# Side-chain changes in a minibinder for a Bacillus YfbU family protein

The target was a YfbU family protein from Bacillus.

Target sequence: MEISKTERLILMNQYLILEKLYTEDENRYKSLRIALEKGYTKNYHDISSELNEELSKGECEFVNEVLKMYEALTRSYNRLQDNKGIDEKQLKFKGFDLNSEEAKYADYAHYCMHTLLLYNDVKSDYEFETYDSHTRMTSKYEKMLAVWESTGDKIYLNVQDIENIINA

Starting binder sequence: GKEEKKAEKEFSKKGHKARLKFLDKSDETGDPDKEFEKFKKELKKINKKYPVTEIQFMAKVELMSDARKELKKKLAQ

This is the structural model for those sequences.
């Protein structure tokens, strides 16, 4: 981890403040403050150990597009007078595989829906769902998104659009 | 806390209704820009009664601005 001299000074002072404010974690904050003060670069990793790897703008947008698509699927389905044999199970957002690189996508979907209060039309099994599909979904969702993007109306889908997306 | 969770729940419920109205009215009137301004005014009223964070409020506005752009694309066809 590379940090500028200015960043190092700021972090050192912040950990000194935390050291004084939070007695329960005093030793941890003191250890980090000393590492920054003395320049023990190996131990700078401990500063970032609680930070997850960043999710790129493109990865965030991918999850957003998947959730928008699932909203469109459920919203459009609920407006149909005749369901035409559409498999309702395929309208449920299943999430991503928590045992793979997709875990970060599931976490972001949860953040969007439960922290940001977005995507209220998305159908799922449980209010506090972890969004674990137990299988990789990225390839399937990319195929579905390609079909959804090709529709004439991405907001209100007809029966054929819904079928084409869920069977993509 | 308890009061914040209650406000989030009501904001989500009423904000969702406002969103659906925006989508339906934009389709009916063919004027997503006008309906988006009505949506923002209604969301501000909801937020005054059921306060959420600025991040939560703006996230909803930005999502509906994306929907407005999609509706304008449809109308330009």
């Amino acid at each position: 981890m590379e940090i500028s001299k200015t960043e190092r000074l700021i972090l050192m002072n912040q950990y000194l403040i935390l050291e004084k404010l939070y007695t329960e974690d005093e030793n941890r904050y003191k250890s980090l403050r000393i590492a920054l003060e003395k320049g023990y670069t190996k131990n700078y990793h401990d500063i970032s150990s609680e930070l997850n790897e960043e999710l790129s703008k493109g990865e965030c947008e991918f999850v957003n597009e998947v959730l928008k698509m699932y909203e469109a699927l459920t919203r459009s389905y609920n407006r149909l007078q005749d369901n035409k044999g559409i498999d309702e199970k395929q309208l449920k957002f299943k999430g991503f595989d928590l045992n793979s690189e997709e875990a970060k996508y599931a976490d972001y979907a949860h953040y969007c829906m439960h922290t940001l209060l977005l995507y209220n039309d998305v159908k799922s099994d449980y209010e506090f769902e972890t969004y674990d599909s137990h299988t990789r979904m990225t390839s399937k969702y990319e195929k579905m998104l390609a079909v959804w993007e090709s529709t004439g109306d991405k907001i209100y889908l007809n029966v054929q659009d819904i079928e084409n997306i869920i069977n993509a | 806390g308890k009061e914040e969770k209650k406000a989030e729940k009501e904001f989500s419920k009423k904000g969702h209704k406002a969103r659906l109205k925006f989508l339906d009215k934009s389709d009916e009137t063919g004027d997503p820009d006008k309906e988006f301004e009505k949506f923002k005014k209604e969301l501000k009223k909801i937020n005054k009664k059921y306060p959420v964070t600025e991040i939560q409020f703006m996230a909803k506005v930005e999502l509906m601005s994306d929907a407005r752009k999609e509706l304008k694309k449809k109308l330009a066809q």

All structures and binding outcomes here were computed predictions, not assay results.

Step 1. I55A and A59E changed helix 3 of the starting binder, where Ile55 grazed target Leu116 and Ala59 sat against target Leu116 and Leu118. With both introduced, predicted affinity fell sharply, and the start remained the running best. The new residues kept the same neighbours. A carboxylate pressed against leucines was a plausible cost, though the loss of Ile55 could also have mattered.

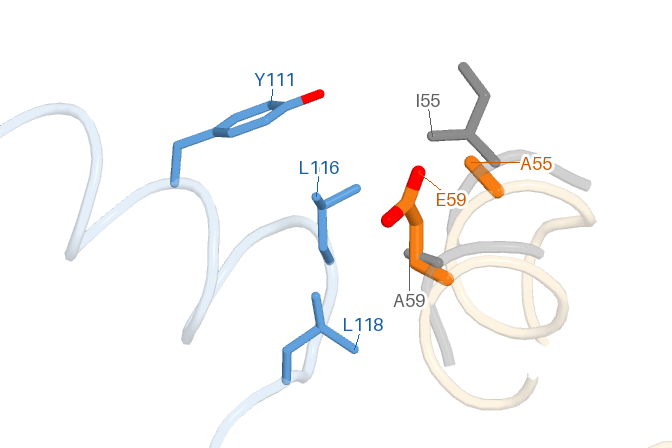
A59E and I55A near target Tyr111, Leu116 and Leu118, with old side chains gray, new ones orange and target residues blue. Only one of the repeated predictions is pictured each time, with dashes for its possible hydrogen bonds; some don't hold up in repeat predictions, and the text doesn't count them.

Step 2. E8N, D24E and E70K altered three acidic binder residues. Glu8 had touched target Leu117, Asp24 had hydrogen-bonded to target Tyr156, and Glu70 had lain against target Ile155 while forming a salt bridge with Lys154. The set badly hurt predicted binding and was dropped. No reliable complex emerged, but placing a lysine opposite target Lys154 may have turned attraction into repulsion.

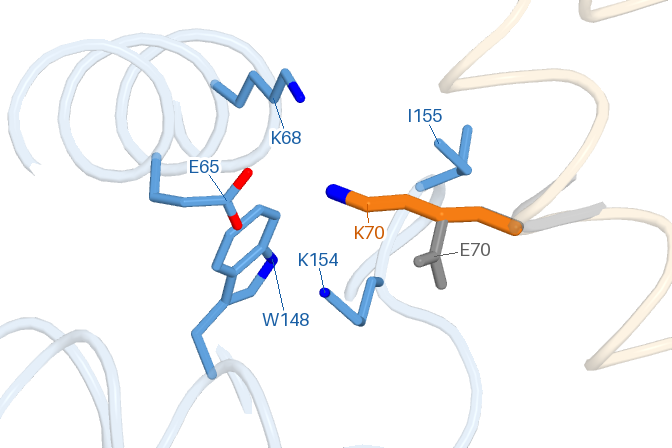
E70K, laid onto the earlier design's pose, near target Lys68, Lys154 and Ile155.

Step 3. Next came L23F, K60R and K74R. On the target, Arg75 had touched binder Leu23, the Leu117 backbone and Asn120 had hydrogen-bonded to binder Lys60, and Asp153 had paired with binder Lys74. The trio seemed about neutral in the prediction and was not kept. Both arginines preserved those polar contacts, and Phe23 also reached target Ile155 and Tyr156. Losses elsewhere may have offset this: binder Arg19 lost its salt bridge to target Asp121, and binder Asp24 its backbone hydrogen bond to target Tyr156.

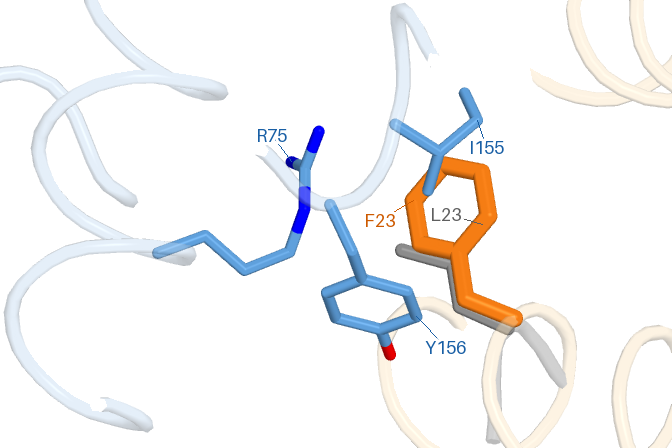
L23F beside target Arg75, Ile155 and Tyr156.

Step 4. S12L replaced a serine that skimmed target Leu117 and Asn120, and E70Y replaced the partner of target Lys154. Computed affinity turned out lower, so the start stood. Leu12 packed against target Leu117, Tyr70 hydrogen-bonded to the backbone of target Lys154, and binder Leu20 met target Arg75. These additions perhaps failed to repay the lost salt bridge.

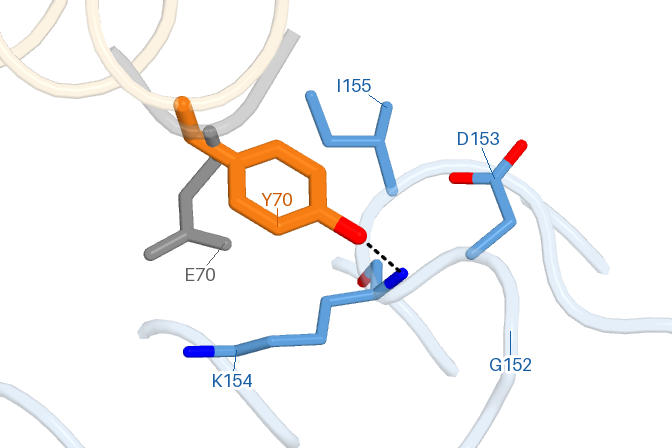
E70Y beside target Gly152, Asp153, Lys154 and Ile155.

Step 5. S12M, A59R and E70W changed the binder residues facing target Leu117, the Leu116 and Leu118 pair, and Lys154, respectively. With these in place, modelled affinity dropped steeply, and the variant was set aside. Its position on the target was uncertain. As in step 1, a long charged residue at position 59 may have suited the leucines poorly, and tryptophan could not replace the charge of Glu70.

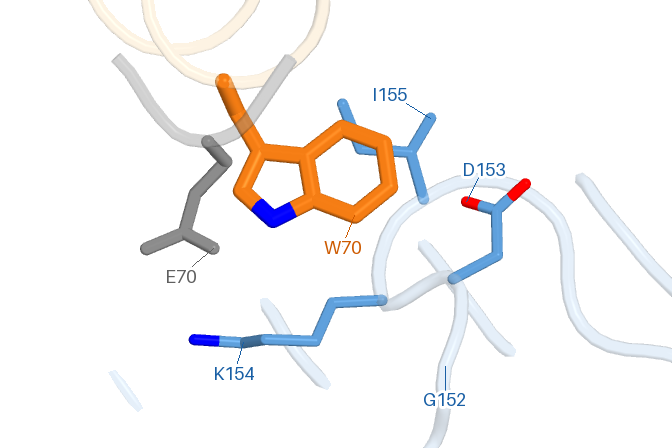
E70W with the target loop from Gly152 to Ile155.

Step 6. K60R and L71F both lay in helix 3. Lys60 had touched target Leu118 and hydrogen-bonded to Asn120 and the Leu117 backbone, while Leu71 had rested on target Ile155. The pair helped predicted binding and became the running best. Arg60 kept the hydrogen bonds and Phe71 kept the packing, although binder Asp27 now lay near the like charge of target Asp153. Guanidinium offers more hydrogen-bonding geometries and phenylalanine more nonpolar surface, but the contacts did not show which mutation helped.

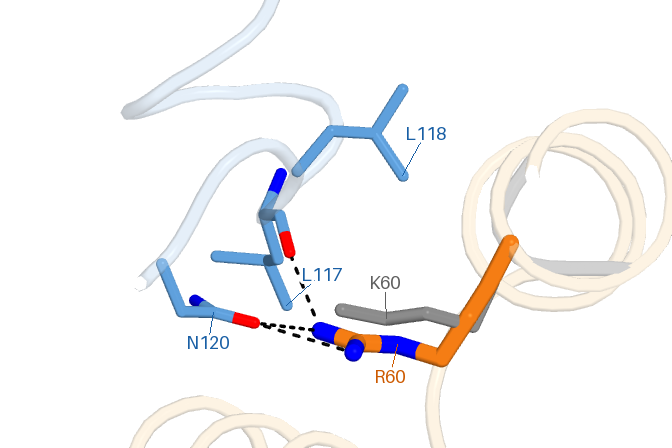
K60R beside target Leu117, Leu118 and Asn120.

Step 7. K2E, H16N and R19M were made in helix 1 of the new running best. Lys2 had no stable partner, His16 lay against target Asn120 and hydrogen-bonded to Asp121, and Arg19 formed salt bridges with target Glu71 and Asp121. The set seemed very damaging to modelled binding and was discarded. Without a dependable pose, disruption around target Asp121 was only a possible cause.

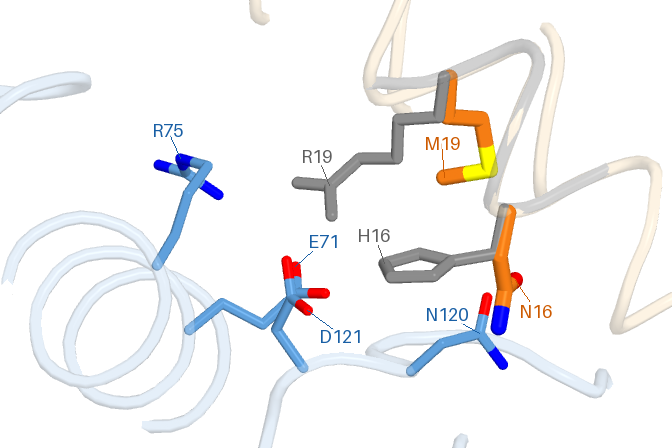
R19M and H16N, laid onto the earlier pose, near target Glu71, Arg75, Asn120 and Asp121.

Step 8. R60V replaced the arginine bonded to target Leu117 and Asn120, and L63F replaced a leucine nestled among target Lys68, Leu118 and Tyr119. Predicted affinity came out far lower, and neither was kept. Val60 touched target Leu118 but made no hydrogen bonds, while Phe63 kept the leucine's neighbours. Binder Arg19, Leu23 and Asp24 also lost contacts, suggesting that the missing bonds or the larger ring had shifted the binder.

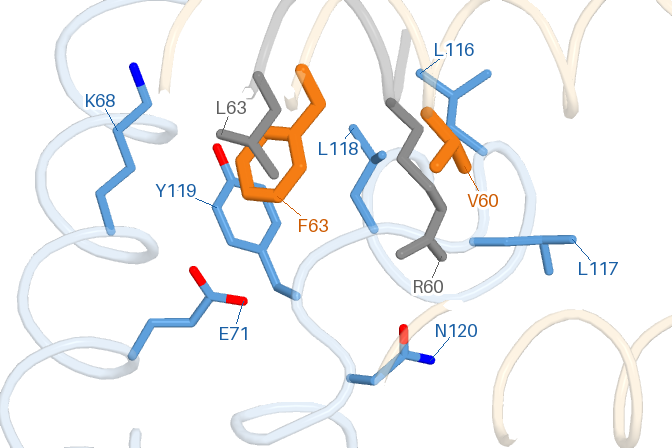
L63F and R60V among target Lys68, Leu117, Leu118, Tyr119 and Asn120.

Step 9. R19T removed the partner of target Glu71 and Asp121. L23V shortened a residue that now touched target Arg75 and Ile155 and had a backbone hydrogen bond with Tyr156. With both introduced, expected affinity fell a long way, and the running best stood. No pose was trustworthy. Threonine and valine are beta-branched and favor helices less, so helix 1 may have suffered along with its contacts.

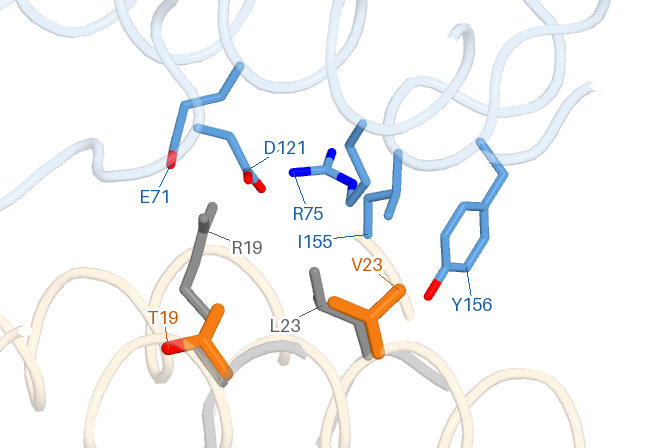
L23V and R19T, laid onto the earlier pose, near target Glu71, Arg75, Asp121, Ile155 and Tyr156.

Step 10. E8S and E70S put serines in place of the glutamates that met target Leu117 and Lys154. They greatly hurt computed binding and were dropped. Ser8 hardly reached target Leu117, and Ser70 touched target Ile155 instead of Lys154. Reduced packing and the missing salt bridge were both likely costs.

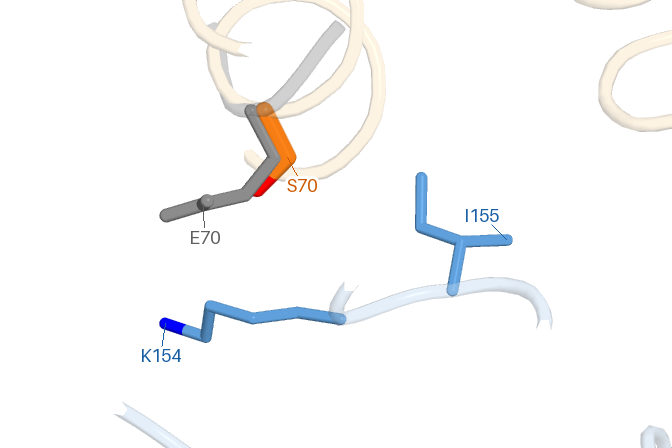
E70S beside target Lys154 and Ile155.

Step 11. L23V was paired with K74F, changing the leucine against target Arg75 and Ile155 and the lysine bridged to target Asp153. The combination looked severely harmful to predicted binding and was not retained. The complex could not be modelled with confidence. Valine may have been too short to span its site, and phenylalanine offered the aspartate no countercharge.

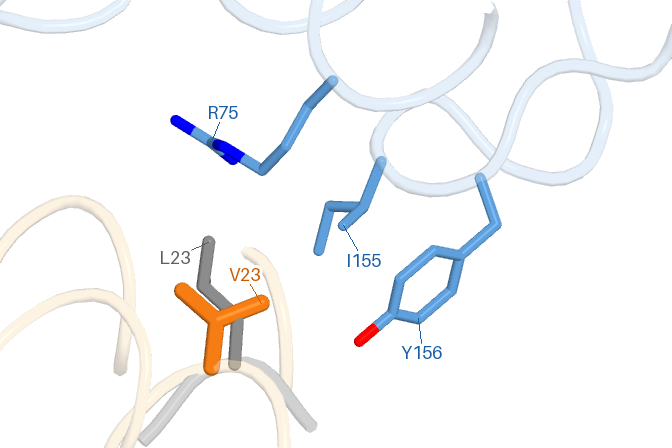
L23V beside target Arg75, Ile155 and Tyr156.

Step 12. E8Q, R19S and F71L came together. Glu8 had touched target Leu117, Phe71 had touched target Ile155, and Arg19 had bridged target Glu71 and Asp121 while lying near target Arg75. Predicted affinity turned out higher, and this variant became the running best. Gln8 and the restored Leu71 kept their packing, while Ser19 made no lasting contact. Relief of repulsion from target Arg75 may have contributed, but no mutation was isolated, and the variants of steps 7 and 9 had also removed that charge. Their other mutations, or the particular replacement for Arg19, presumably made the difference.

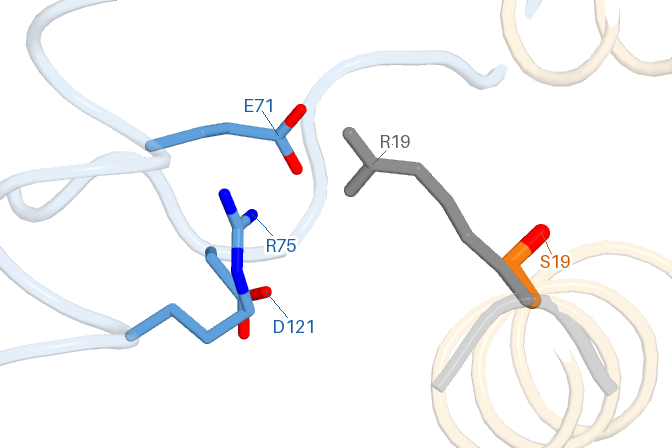
R19S near target Glu71, Arg75 and Asp121.

Step 13. V52I changed a loop residue that brushed target Leu117, and L71E changed the leucine resting on target Ile155. With these introduced, modelled affinity plunged, and both were discarded. There was no reliable structure to inspect. Since V52I was conservative, a charge facing the nonpolar isoleucine seemed the likelier problem.

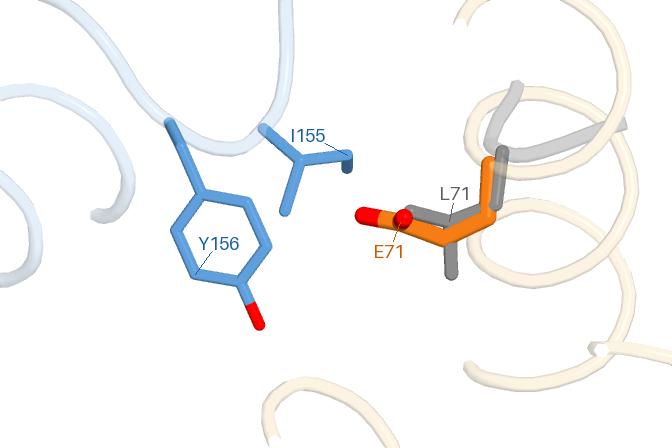
L71E, laid onto the earlier pose, near target Ile155 and Tyr156.

Step 14. S12T, D66Y and K74R followed. In the running best, Ser12 touched target Leu117 and hydrogen-bonded to Asn120, while binder Asp66 and Lys74 paired with target Lys68 and Asp153, respectively. The set hurt predicted binding heavily and was dropped. Its pose was unresolved. Arg74 had kept its salt bridge in step 3, so suspicion fell more on losing the Asp66 charge or crowding position 12.

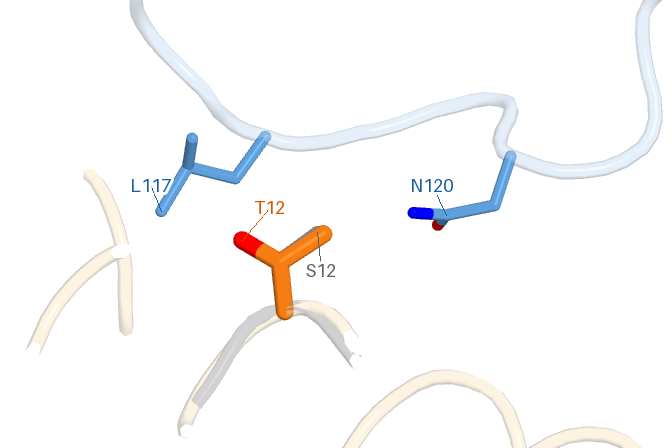
S12T, laid onto the earlier pose, near target Leu117 and Asn120.

Step 15. Q8E, D27L and L63P altered the glutamine on target Leu117, the aspartate on target Tyr156, and the leucine among target Lys68, Leu118 and Tyr119. They appeared to weaken computed binding drastically, and none was kept. No convincing complex formed. Proline lacks the backbone amide hydrogen that a helix needs, so distortion of helix 3 was a reasonable guess.

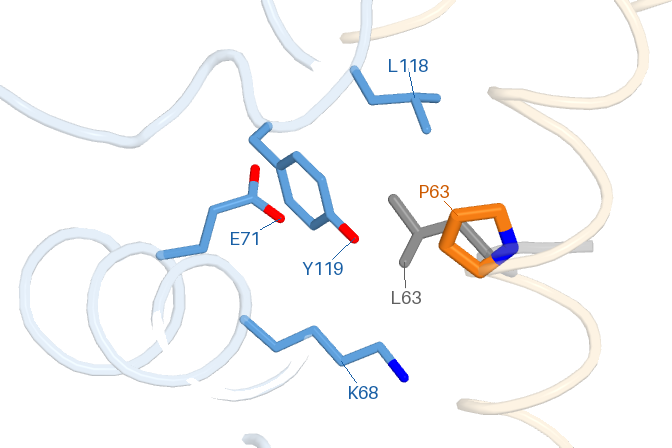
L63P, laid onto the earlier pose, near target Lys68, Glu71, Leu118 and Tyr119.

Step 16. H16N, L20M and D24N all lay in helix 1. His16 had engaged target Asn120 and Asp121, Leu20 had only grazed target Arg75 and Asp121, and Asp24 had hydrogen-bonded to target Tyr156. Expected affinity proved lower, leaving the running best unchanged. Asn16 hydrogen-bonded to target Arg75 and Asp121, Met20 packed against that arginine, and Asn24 kept its bonds. However, binder Ser12, Leu23 and Glu70 each lost packing, which may have outweighed the additions.

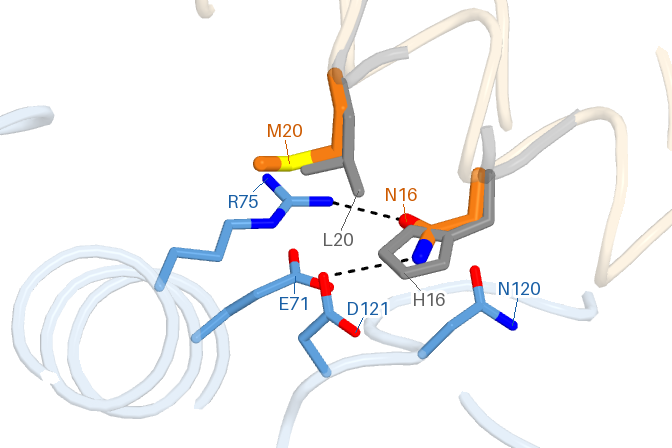
H16N and L20M near target Glu71, Arg75, Asn120 and Asp121.

Step 17. Q8E, H16L and A59L changed the binder residues against target Leu117, the polar Asn120 and Asp121, and the Leu116 and Leu118 pair, respectively. With all three introduced, predicted affinity fell greatly, and they were set aside. The binder could not be placed reliably. Leu16 had no side-chain donor for the target aspartate, and Leu59, although nonpolar, may have been too bulky.

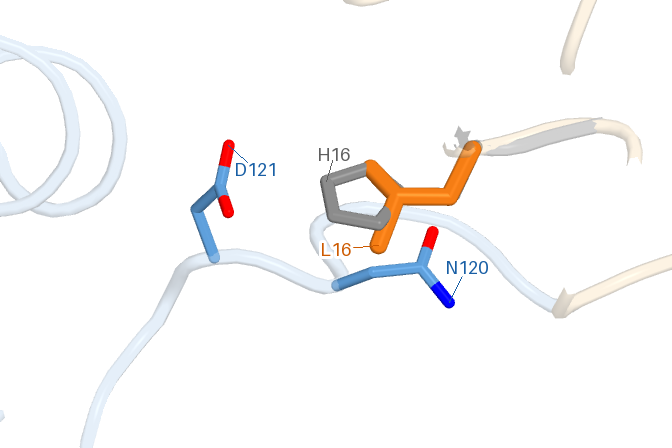
H16L, laid onto the earlier pose, near target Asn120 and Asp121.

Step 18. F11V, L63V and D66T replaced a phenylalanine skimming target Leu117, the leucine against target Lys68, Leu118 and Tyr119, and the aspartate paired with that lysine. They did great harm to modelled binding and were dropped. The pose was again uncertain. Three beta-branched residues may have destabilized the helices, besides reducing packing and removing a salt bridge.

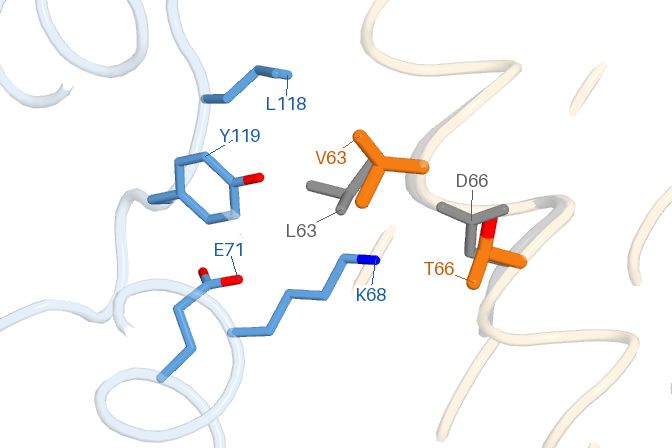
L63V and D66T, laid onto the earlier pose, near target Lys68, Glu71, Leu118 and Tyr119.

The best design overall was the variant from step 12. It differed from the start by E8Q, R19S and K60R, ranked far above it in predicted binding, and had a confidently modelled interface.

Final binder sequence: GKEEKKAQKEFSKKGHKASLKFLDKSDETGDPDKEFEKFKKELKKINKKYPVTEIQFMARVELMSDARKELKKKLAQ

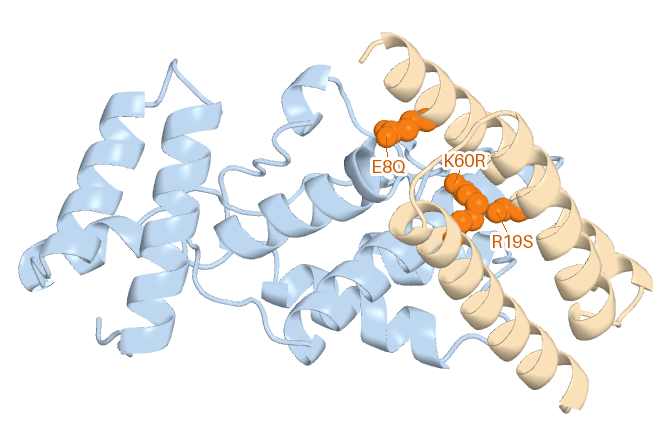
The whole final complex, with the target pale blue, the binder pale orange, and the side chains changed by E8Q, R19S and K60R as orange spheres.

The predictions favored a binder whose helices 1 and 3 engaged two target regions. Because mutations always came in groups, the preference at each position remained an inference. Around target Thr115 to Asp121, the favored binder offered a small Ala59 and a nonpolar Leu63 to the leucines, with Gln8 lying against target Leu117. Hydrogen bonds surrounded this packing: binder Gln56 and Arg60 reached the target backbone, binder Ser12 and Arg60 reached target Asn120, and binder His16 reached target Asp121. A small serine served at binder position 19, where salt bridges appeared dispensable.

Around target Asp153 to Tyr156, the predictions favored sizeable nonpolar side chains at binder positions 23 and 71 against target Ile155, with binder Asp24 and Asp27 meeting target Tyr156. They also favored matched charges, with binder Asp66, Glu70 and Lys74 opposite target Lys68, Lys154 and Asp153, respectively. They disfavored variants that broke those pairs, enlarged position 59, charged position 71, replaced His16, removed the hydrogen bonds at position 60, or put proline or beta-branched residues into the contacting helices.